# Side-chain replacements in a minibinder against a fibronectin type-III domain protein

The target is a fibronectin type-III domain-containing protein from a Sporosarcina species, possibly a single domain of it: MRRSMRRLNVQCLGTRNQQSHPDAPDNLTASGETDTTVDLTWDAVSHAVGYHVYKDAVMIDTVNTNSYMVTGLTTAMPYEFHVTAFISGESEPSNVVEVTTL

The starting design is a 76-residue minibinder: QSERERRTLKTQLRIILKKIRHMEKLIREIERELQQQGGQLSQQQQQEQRRKLKKYRKRKKDLQKEYRDFYNKNFQ

This is the structural model for those sequences.
Amino acid sequence: MRRSMRRLNVQCLGTRNQQSHPDAPDNLTASGETDTTVDLTWDAVSHAVGYHVYKDAVMIDTVNTNSYMVTGLTTAMPYEFHVTAFISGESEPSNVVEVTTL
Amino acid sequence: QSERERRTLKTQLRIILKKIRHMEKLIREIERELQQQGGQLSQQQQQEQRRKLKKYRKRKKDLQKEYRDFYNKNFQ
Repeated sequence: MRRSMRRLNVQCLGTRNQQSHPDAPDNLTASGETDTTVDLTWDAVSHAVGYHVYKDAVMIDTVNTNSYMVTGLTTAMPYEFHVTAFISGESEPSNVVEVTTL
Repeated sequence: QSERERRTLKTQLRIILKKIRHMEKLIREIERELQQQGGQLSQQQQQEQRRKLKKYRKRKKDLQKEYRDFYNKNFQ
């Protein structure tokens, strides 16, 4: 039996290294689109202090709740949004939501 | 530029292309409507469609310039 199994996994599981990065937010969802706005919601991340909101891969705001109303968009234009959570470091990005304004 | 930064820049460039393609789609739809249904549209409706066409063509040109400027700044 030669599974050198789990030595790496045991180190990851057993040390319980302090994550400076929370889990990525899940279920980023867009709704309520107008010609210049969209509402974003996502699942709250345990222990996160806040979230960074990105439009077209550029950070546009930081919030401490799990929702955000994006404003100032150009009508009839597609945009991509994602969010990250932070405690002291930044998580991986959420799912990406593409929105085309009306 | 770090590898992560380069991936972000490539994503931003791709998004500009998506905006250009969206403008192209809107332009083609309006051109088709004016060509196929122009006789069924009122003069006011035709003028509104031509106004949108001019606006979207200008947006497309502006986005093409943005793409080129972004590329030249970050990838040359």

The site combines target loop residues, including Asp56, Ala57 and Thr74 to Met77, with strand residues such as Val58, Pro78 and Glu80. The binder's first helix supplies most of the starting contacts, and its second helix reaches the loop around Thr75. All structures and binding effects described here are computed, and none is an experimental measurement. Each trial is built on, and compared with, the best design so far, called the baseline.

## The first helix along Asp56, Pro78 and Glu80

Trial 1 combines K19F, L26M and Y56N, and the result is a large predicted loss. In the baseline, binder Lys19 forms a salt bridge with target Asp56, packs against Met77 and Pro78, and hydrogen-bonds to the Pro78 backbone, whereas binder Leu26 and Tyr56 only graze target Ala76. The variant cannot be placed reliably on the target. Phenylalanine can make neither of the lysine's polar contacts, which makes K19F a likely but unproven cause.

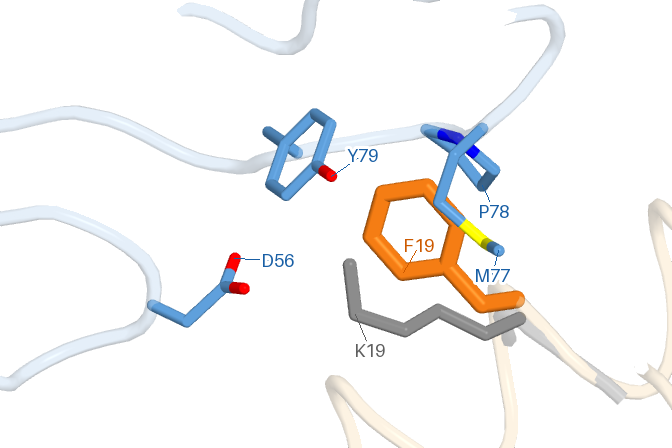
K19F beside target Asp56, Met77 and Pro78, with the old side chain in gray, the new one in orange and target residues in blue. Each close-up shows one of several predicted models, with close polar atoms joined by dashes; the description keeps to bonds found in a majority of the models.

In trial 2, I15Y, K18A and K19E bring a large predicted loss, with no dependable binding pose. Binder Ile15 had rested against target Asp56 and Glu80, while Lys18 paired with Glu80 and Lys19 with Asp56. The replacements remove both positive charges and add a negative one, which probably suits this acidic patch poorly.

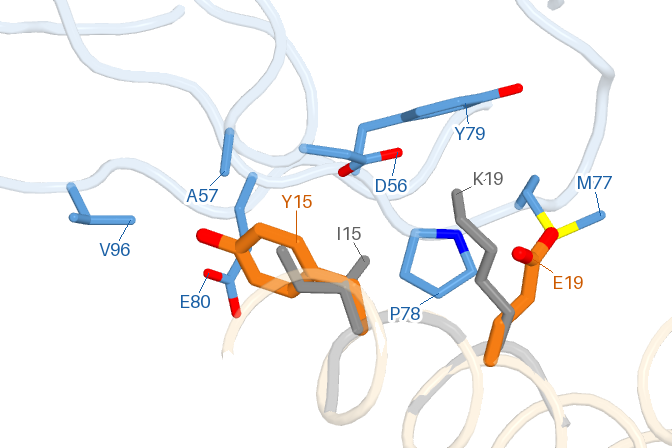
I15Y and K19E near target Asp56, Pro78 and Glu80.

Trial 3 makes H22I alone, at a large predicted loss. Binder His22 had packed on target Pro78 and hydrogen-bonded to the Ala76 backbone; with isoleucine, the binder's position becomes uncertain. A branched aliphatic side chain may be a poor substitute for a flat, polar ring against the proline.

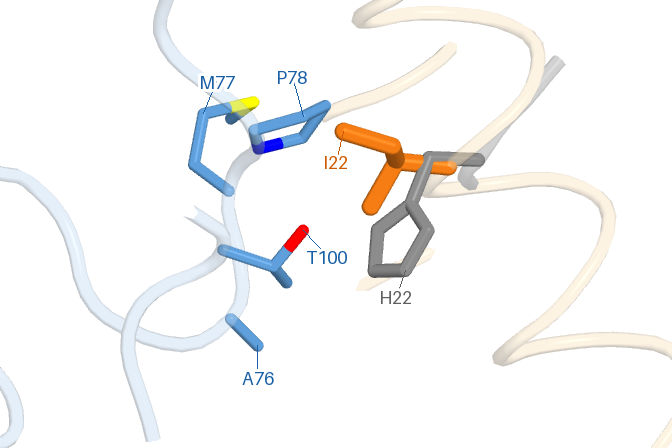
H22I near target Ala76, Met77 and Pro78.

## The second helix at the Thr74 to Met77 loop

Trial 4, R59Y, yields a predicted gain. Binder Arg59 had offered a hydrogen bond to the target Thr75 backbone. Tyrosine instead packs against Thr74 and Met77, and binder Tyr56 settles onto target Ala76. An aromatic ring plausibly covers the loop's nonpolar groups better than a flexible, charged arginine. R59Y enters the baseline.

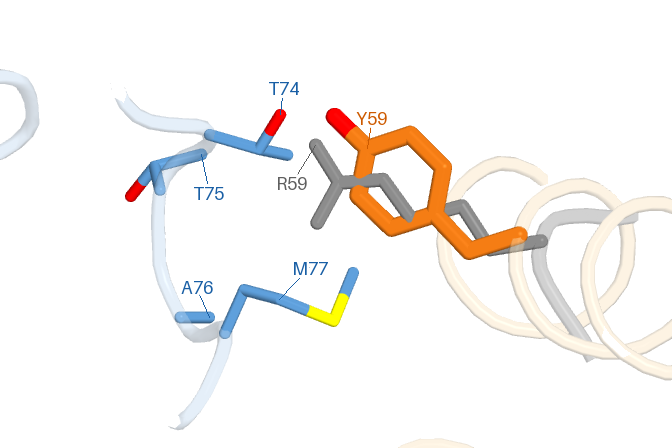
R59Y beside target Thr74, Thr75, Ala76 and Met77.

## Contacts with Ala57, Met77 and the acidic patch

With Q12K, trial 5 produces a predicted loss. Like the glutamine before it, binder Lys12 packs on target Ala57, but it lacks the hydrogen bond to that residue's backbone. A new salt bridge between binder Lys18 and target Glu98 does not make up the difference, suggesting that the glutamine amide is useful here.

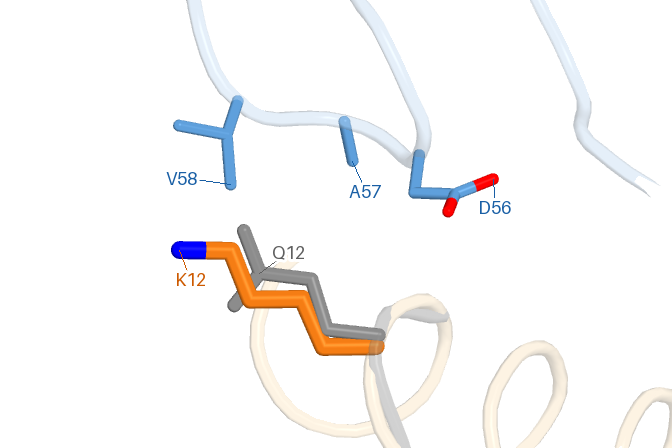
Q12K near target Asp56, Ala57 and Val58.

Trial 6 introduces M23G, Q44R and Q47R, and the predicted loss is large. No convincing complex emerges. Binder Gln44 and Gln47 had no stable contact with the target, whereas Met23 lay against target Met77. Glycine removes that side chain and tends to destabilize helices, so it is the likeliest explanation, although the arginines are not tested separately.

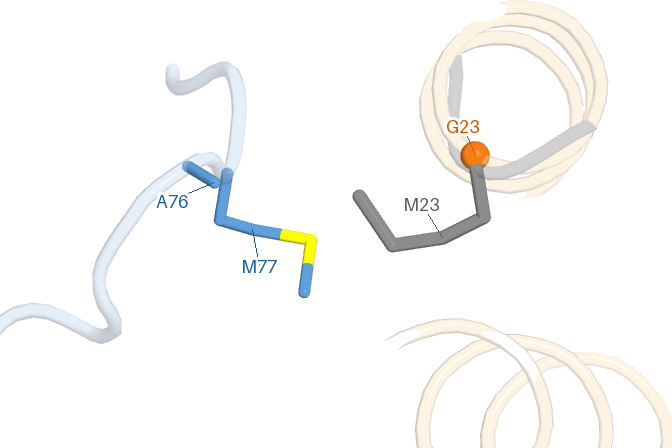
M23G near target Ala76 and Met77.

Q12W, K19H and H22W together give a large predicted loss in trial 7, leaving the pose unresolved. All alter binder residues that had hydrogen-bonded to the target backbone, at Ala57, Pro78 and Ala76 respectively. The tryptophans may be too bulky, and histidine, shorter than lysine and mostly neutral, is a doubtful partner for target Asp56.

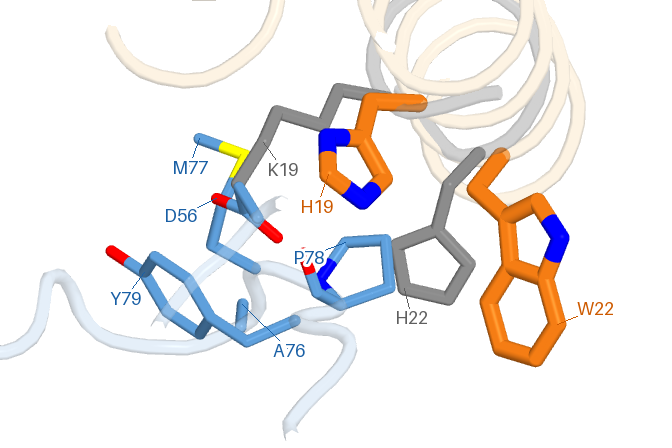
K19H and H22W near target Asp56, Ala76, Met77 and Pro78.

Trial 8 tests I15M, which causes a large predicted loss. Binder Ile15 had packed against target Asp56 and Glu80, and the methionine variant finds no reliable placement. Both side chains are hydrophobic, so isoleucine's compact, branched shape may be what matters.

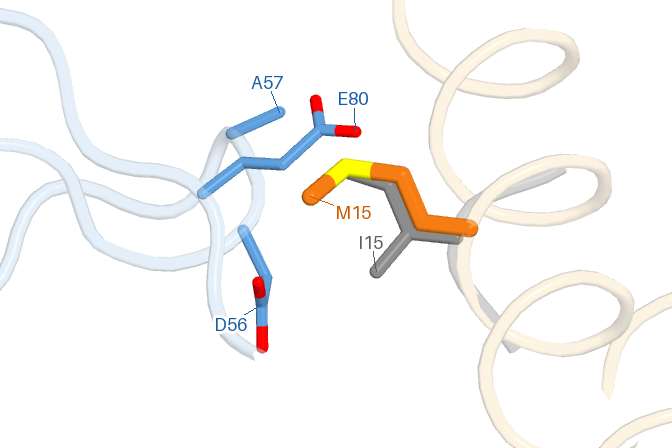
I15M near target Asp56, Ala57 and Glu80.

For K19E alone, in trial 9, the outcome is a large predicted loss with no settled pose. The replacement puts a negative charge where binder Lys19 had paired with target Asp56, making repulsion a reasonable inference. This change would have been enough to account for trial 2, which therefore says little about its other replacements.

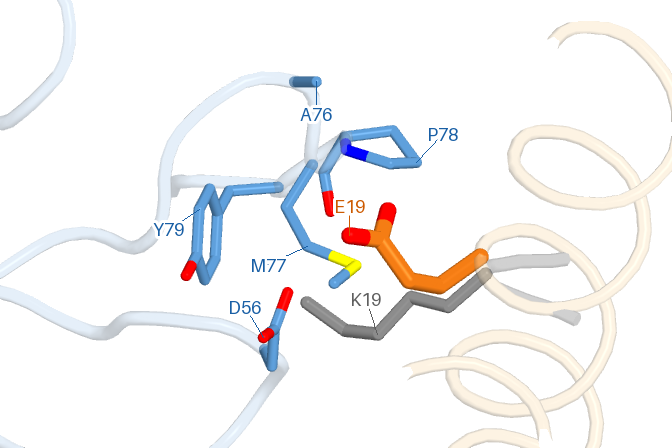
K19E near target Asp56, Met77 and Pro78.

Trial 10 applies R14E and registers a predicted loss. Binder Arg14 had formed a salt bridge with target Glu80, whereas glutamate makes no lasting contact, and binder Gln12 also stops packing on target Ala57. The complex survives, consistent with a supporting role for positive charge at position 14.

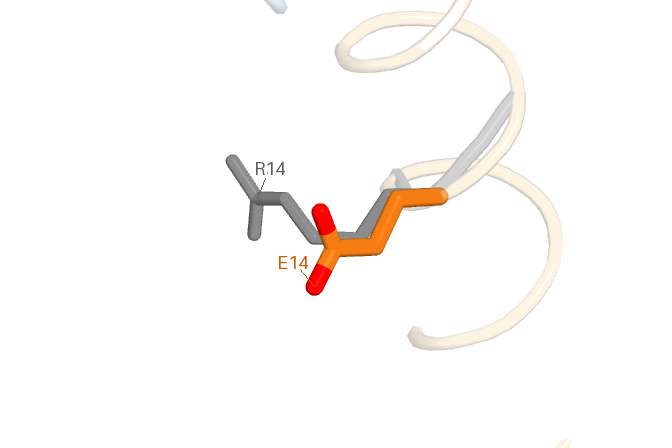
R14E on the binder, with no target residue close enough to be drawn.

## The Met77 and Pro78 surface and the binder's N-terminus

Trial 11 brings together L9K, M23F and K58Q for a predicted gain. Binder Phe23 packs on both Met77 and Pro78 of the target, where methionine reached only Met77, and binder Tyr59 acquires a hydrogen bond to the target Thr75 backbone. In exchange, binder Lys19 and His22 give up their hydrogen bonds to the target backbone, and binder Leu63 no longer packs on Met77.

Binder positions 9 and 58 make no steady target contact before or after. Broader nonpolar coverage by phenylalanine is thus an attractive explanation, but the trial does not isolate it. All three replacements join R59Y in the baseline.

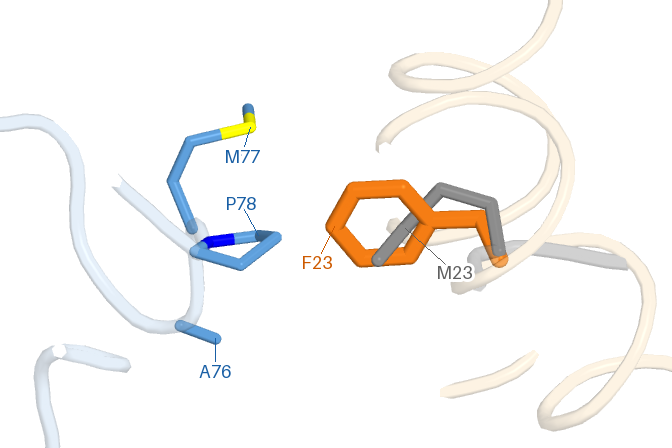
M23F beside target Ala76, Met77 and Pro78.

E3P, in trial 12, leaves predicted binding essentially unchanged. Neither glutamate nor proline at binder position 3 engages the target, and proline is often tolerated near the start of a helix. The baseline keeps Glu3.

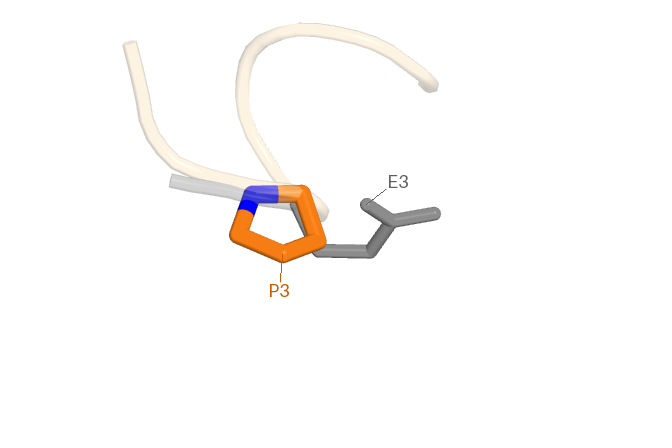
E3P on the binder, with no target residue close enough to be drawn.

## Positions facing Ala57, Ala76 and Pro78

Trial 13 combines T8L, H22V and Y56M, resulting in a large predicted loss and an uncertain pose. Binder Thr8 had only brushed target Ala57, while His22 packed on Pro78 and Tyr56 on Ala76. Valine resembles the isoleucine of trial 3, so losing the histidine ring may again matter, though the other replacements could contribute.

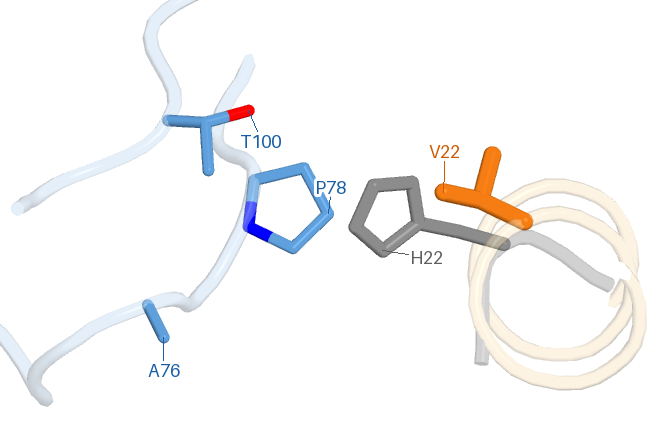
H22V near target Ala76, Pro78 and Thr100.

A predicted loss follows Q12F in trial 14. In the current baseline, binder Gln12 hydrogen-bonds to the target Ala57 backbone and packs on Ala57 and Val58. Phenylalanine retains only the Val58 contact, although binder Lys19 recovers its hydrogen bond to the target Pro78 backbone. As with Q12K, packing without the amide's hydrogen bond appears less favorable.

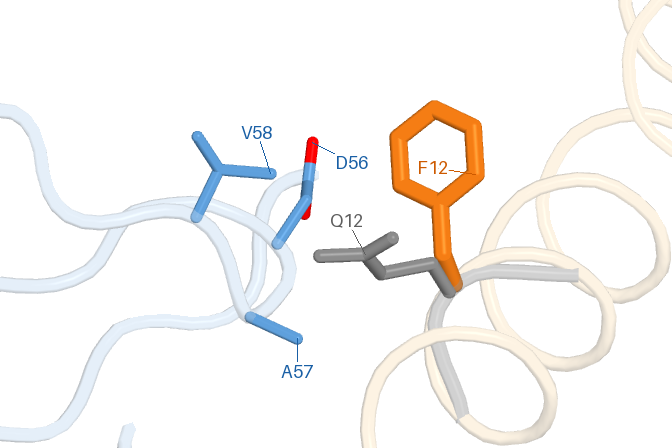
Q12F near target Asp56, Ala57 and Val58.

Trial 15 restores starting residues through F23M, Q58K and Y59R, and shows a predicted loss. Binder Met23 keeps target Met77 but loses Pro78, while Arg59 keeps the Thr75 backbone bond but does not pack on Thr74 or Met77. Position 58 remains out of contact. Binder Lys19 and His22 regain their backbone hydrogen bonds, yet these seem worth less than the aromatic packing surrendered.

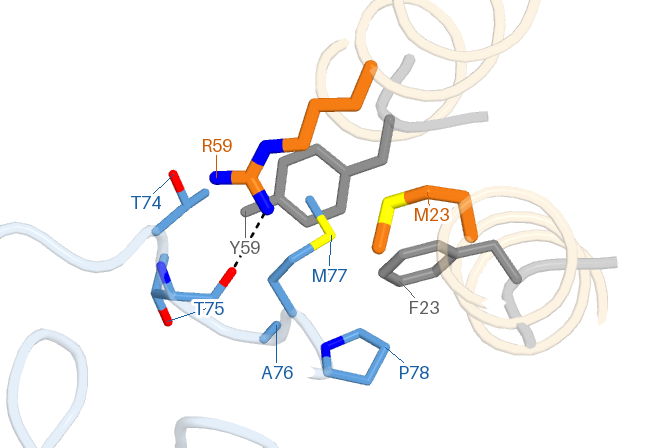
Y59R and F23M along target Thr74 to Pro78.

In trial 16, K19F, F23Y and Y56V lead to a large predicted loss, and the binder cannot be positioned with confidence. Its Lys19 salt bridge to target Asp56 is no longer possible, a hydroxyl is added to the ring that covered Met77 and Pro78, and the ring against Ala76 is removed. The shares cannot be separated, but the result fits every earlier replacement of Lys19.

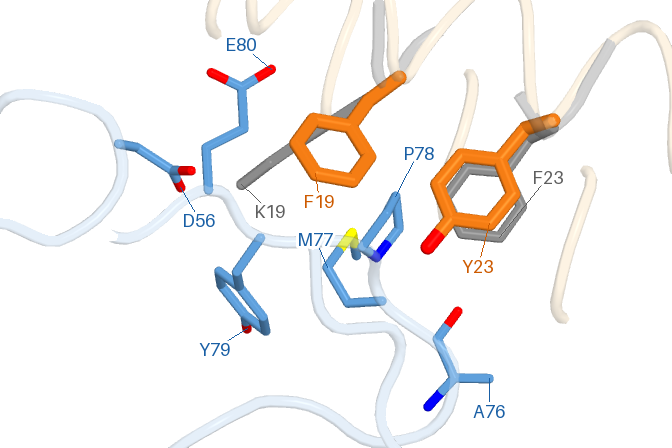
K19F and F23Y near target Asp56, Met77 and Pro78.

## The first helix toward Glu90, Glu80 and Ala57

Trial 17 makes R4Y, I15Y and H22V, with a large predicted loss and no trustworthy pose. Binder Arg4 forms a salt bridge with target Glu90 in the baseline, which tyrosine cannot reproduce. Binder Ile15 and His22, which rest against the acidic patch and Pro78 respectively, have each proved sensitive alone, so the value of Arg4 remains open.

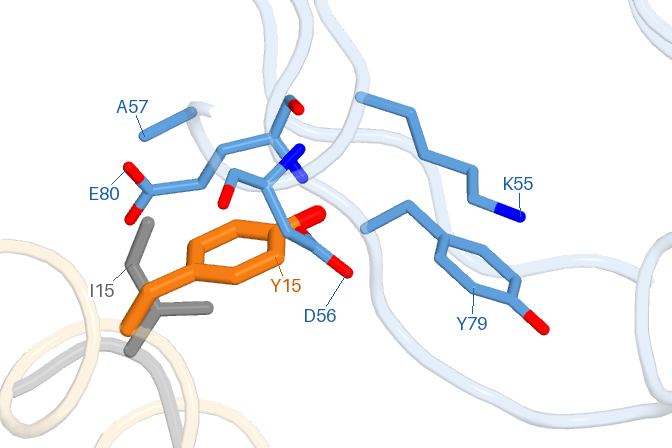
I15Y near target Asp56, Ala57 and Glu80.

The combination of Q12F, I15Y and K18E in trial 18 gives a large predicted loss. Q12F alone had preserved a complex, but this variant has no well-defined one. Tyrosine may crowd the space binder Ile15 occupied against target Asp56 and Glu80, and glutamate may repel Glu80, the former partner of binder Lys18.

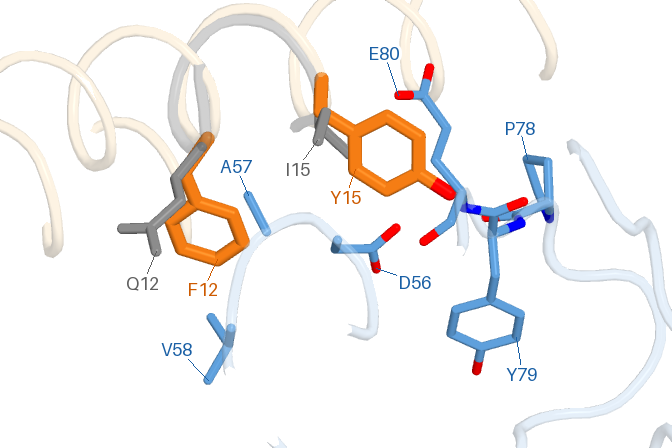
Q12F and I15Y near target Asp56, Ala57, Val58 and Glu80.

Trial 19 introduces Q12N, F23N and L63V; a large predicted loss results, with no credible placement. Asparagine at binder position 12 keeps an amide but may be too short to reach the target Ala57 backbone. At position 23 it puts a small polar group where phenylalanine covered target Met77 and Pro78. Binder Leu63 had only skimmed Met77, making its replacement a less likely cause.

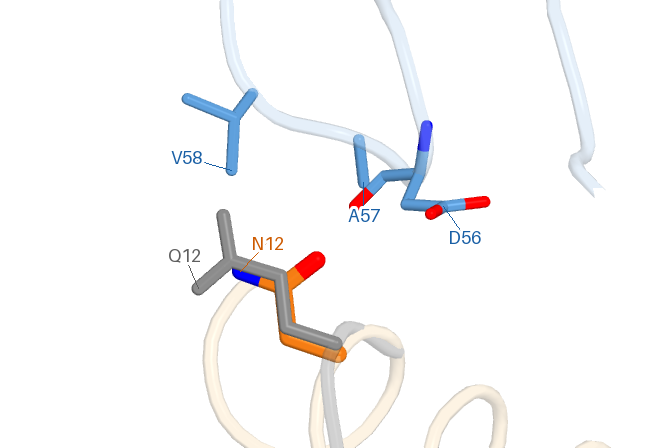
Q12N near target Asp56, Ala57 and Val58.

## What the target favors

The best design is that of trial 11, carrying L9K, M23F, K58Q and R59Y. It shows a large predicted gain over the start, and its interface is modelled with confidence.

Its sequence is: QSERERRTKKTQLRIILKKIRHFEKLIREIERELQQQGGQLSQQQQQEQRRKLKKYRQYKKDLQKEYRDFYNKNFQ

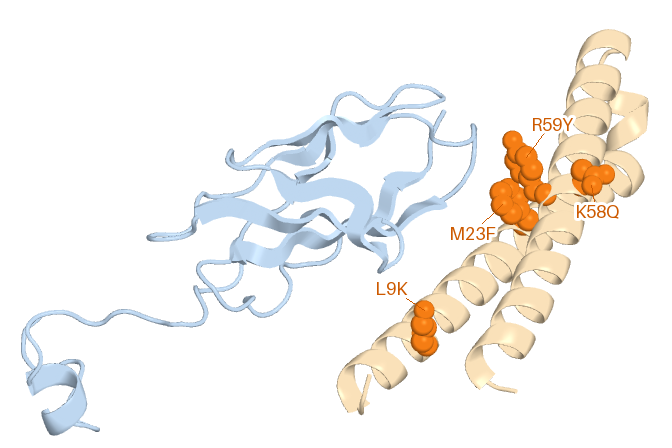
The final complex, with the target in pale blue, the binder in pale orange and side chains that differ from the start as orange spheres.

The predictions favor positive charge facing the target's acidic residues, most clearly binder Lys19 against Asp56. Binder Lys18 and Arg4 pair with target Glu80 and Glu90, though neither is tested alone, and Arg14 is preferred to glutamate even though its salt bridge is not among the final contacts. Along the same helix, the predictions favor compact Ile15 against target Asp56 and Glu80, and the Gln12 amide at the Ala57 backbone.

The target stretch from Thr74 to Pro78 appears to want rings: binder His22 on Pro78, Phe23 across Met77 and Pro78, Tyr56 on Ala76, and Tyr59 over Thr74 and Met77. Support is direct for His22 and Tyr59, and rests on combined replacements for the others. The predictions argue against acidic residues facing Asp56 or Glu80, replacements of Ile15 or Lys19, branched aliphatic residues at position 22 and, more tentatively, small or polar residues at position 23.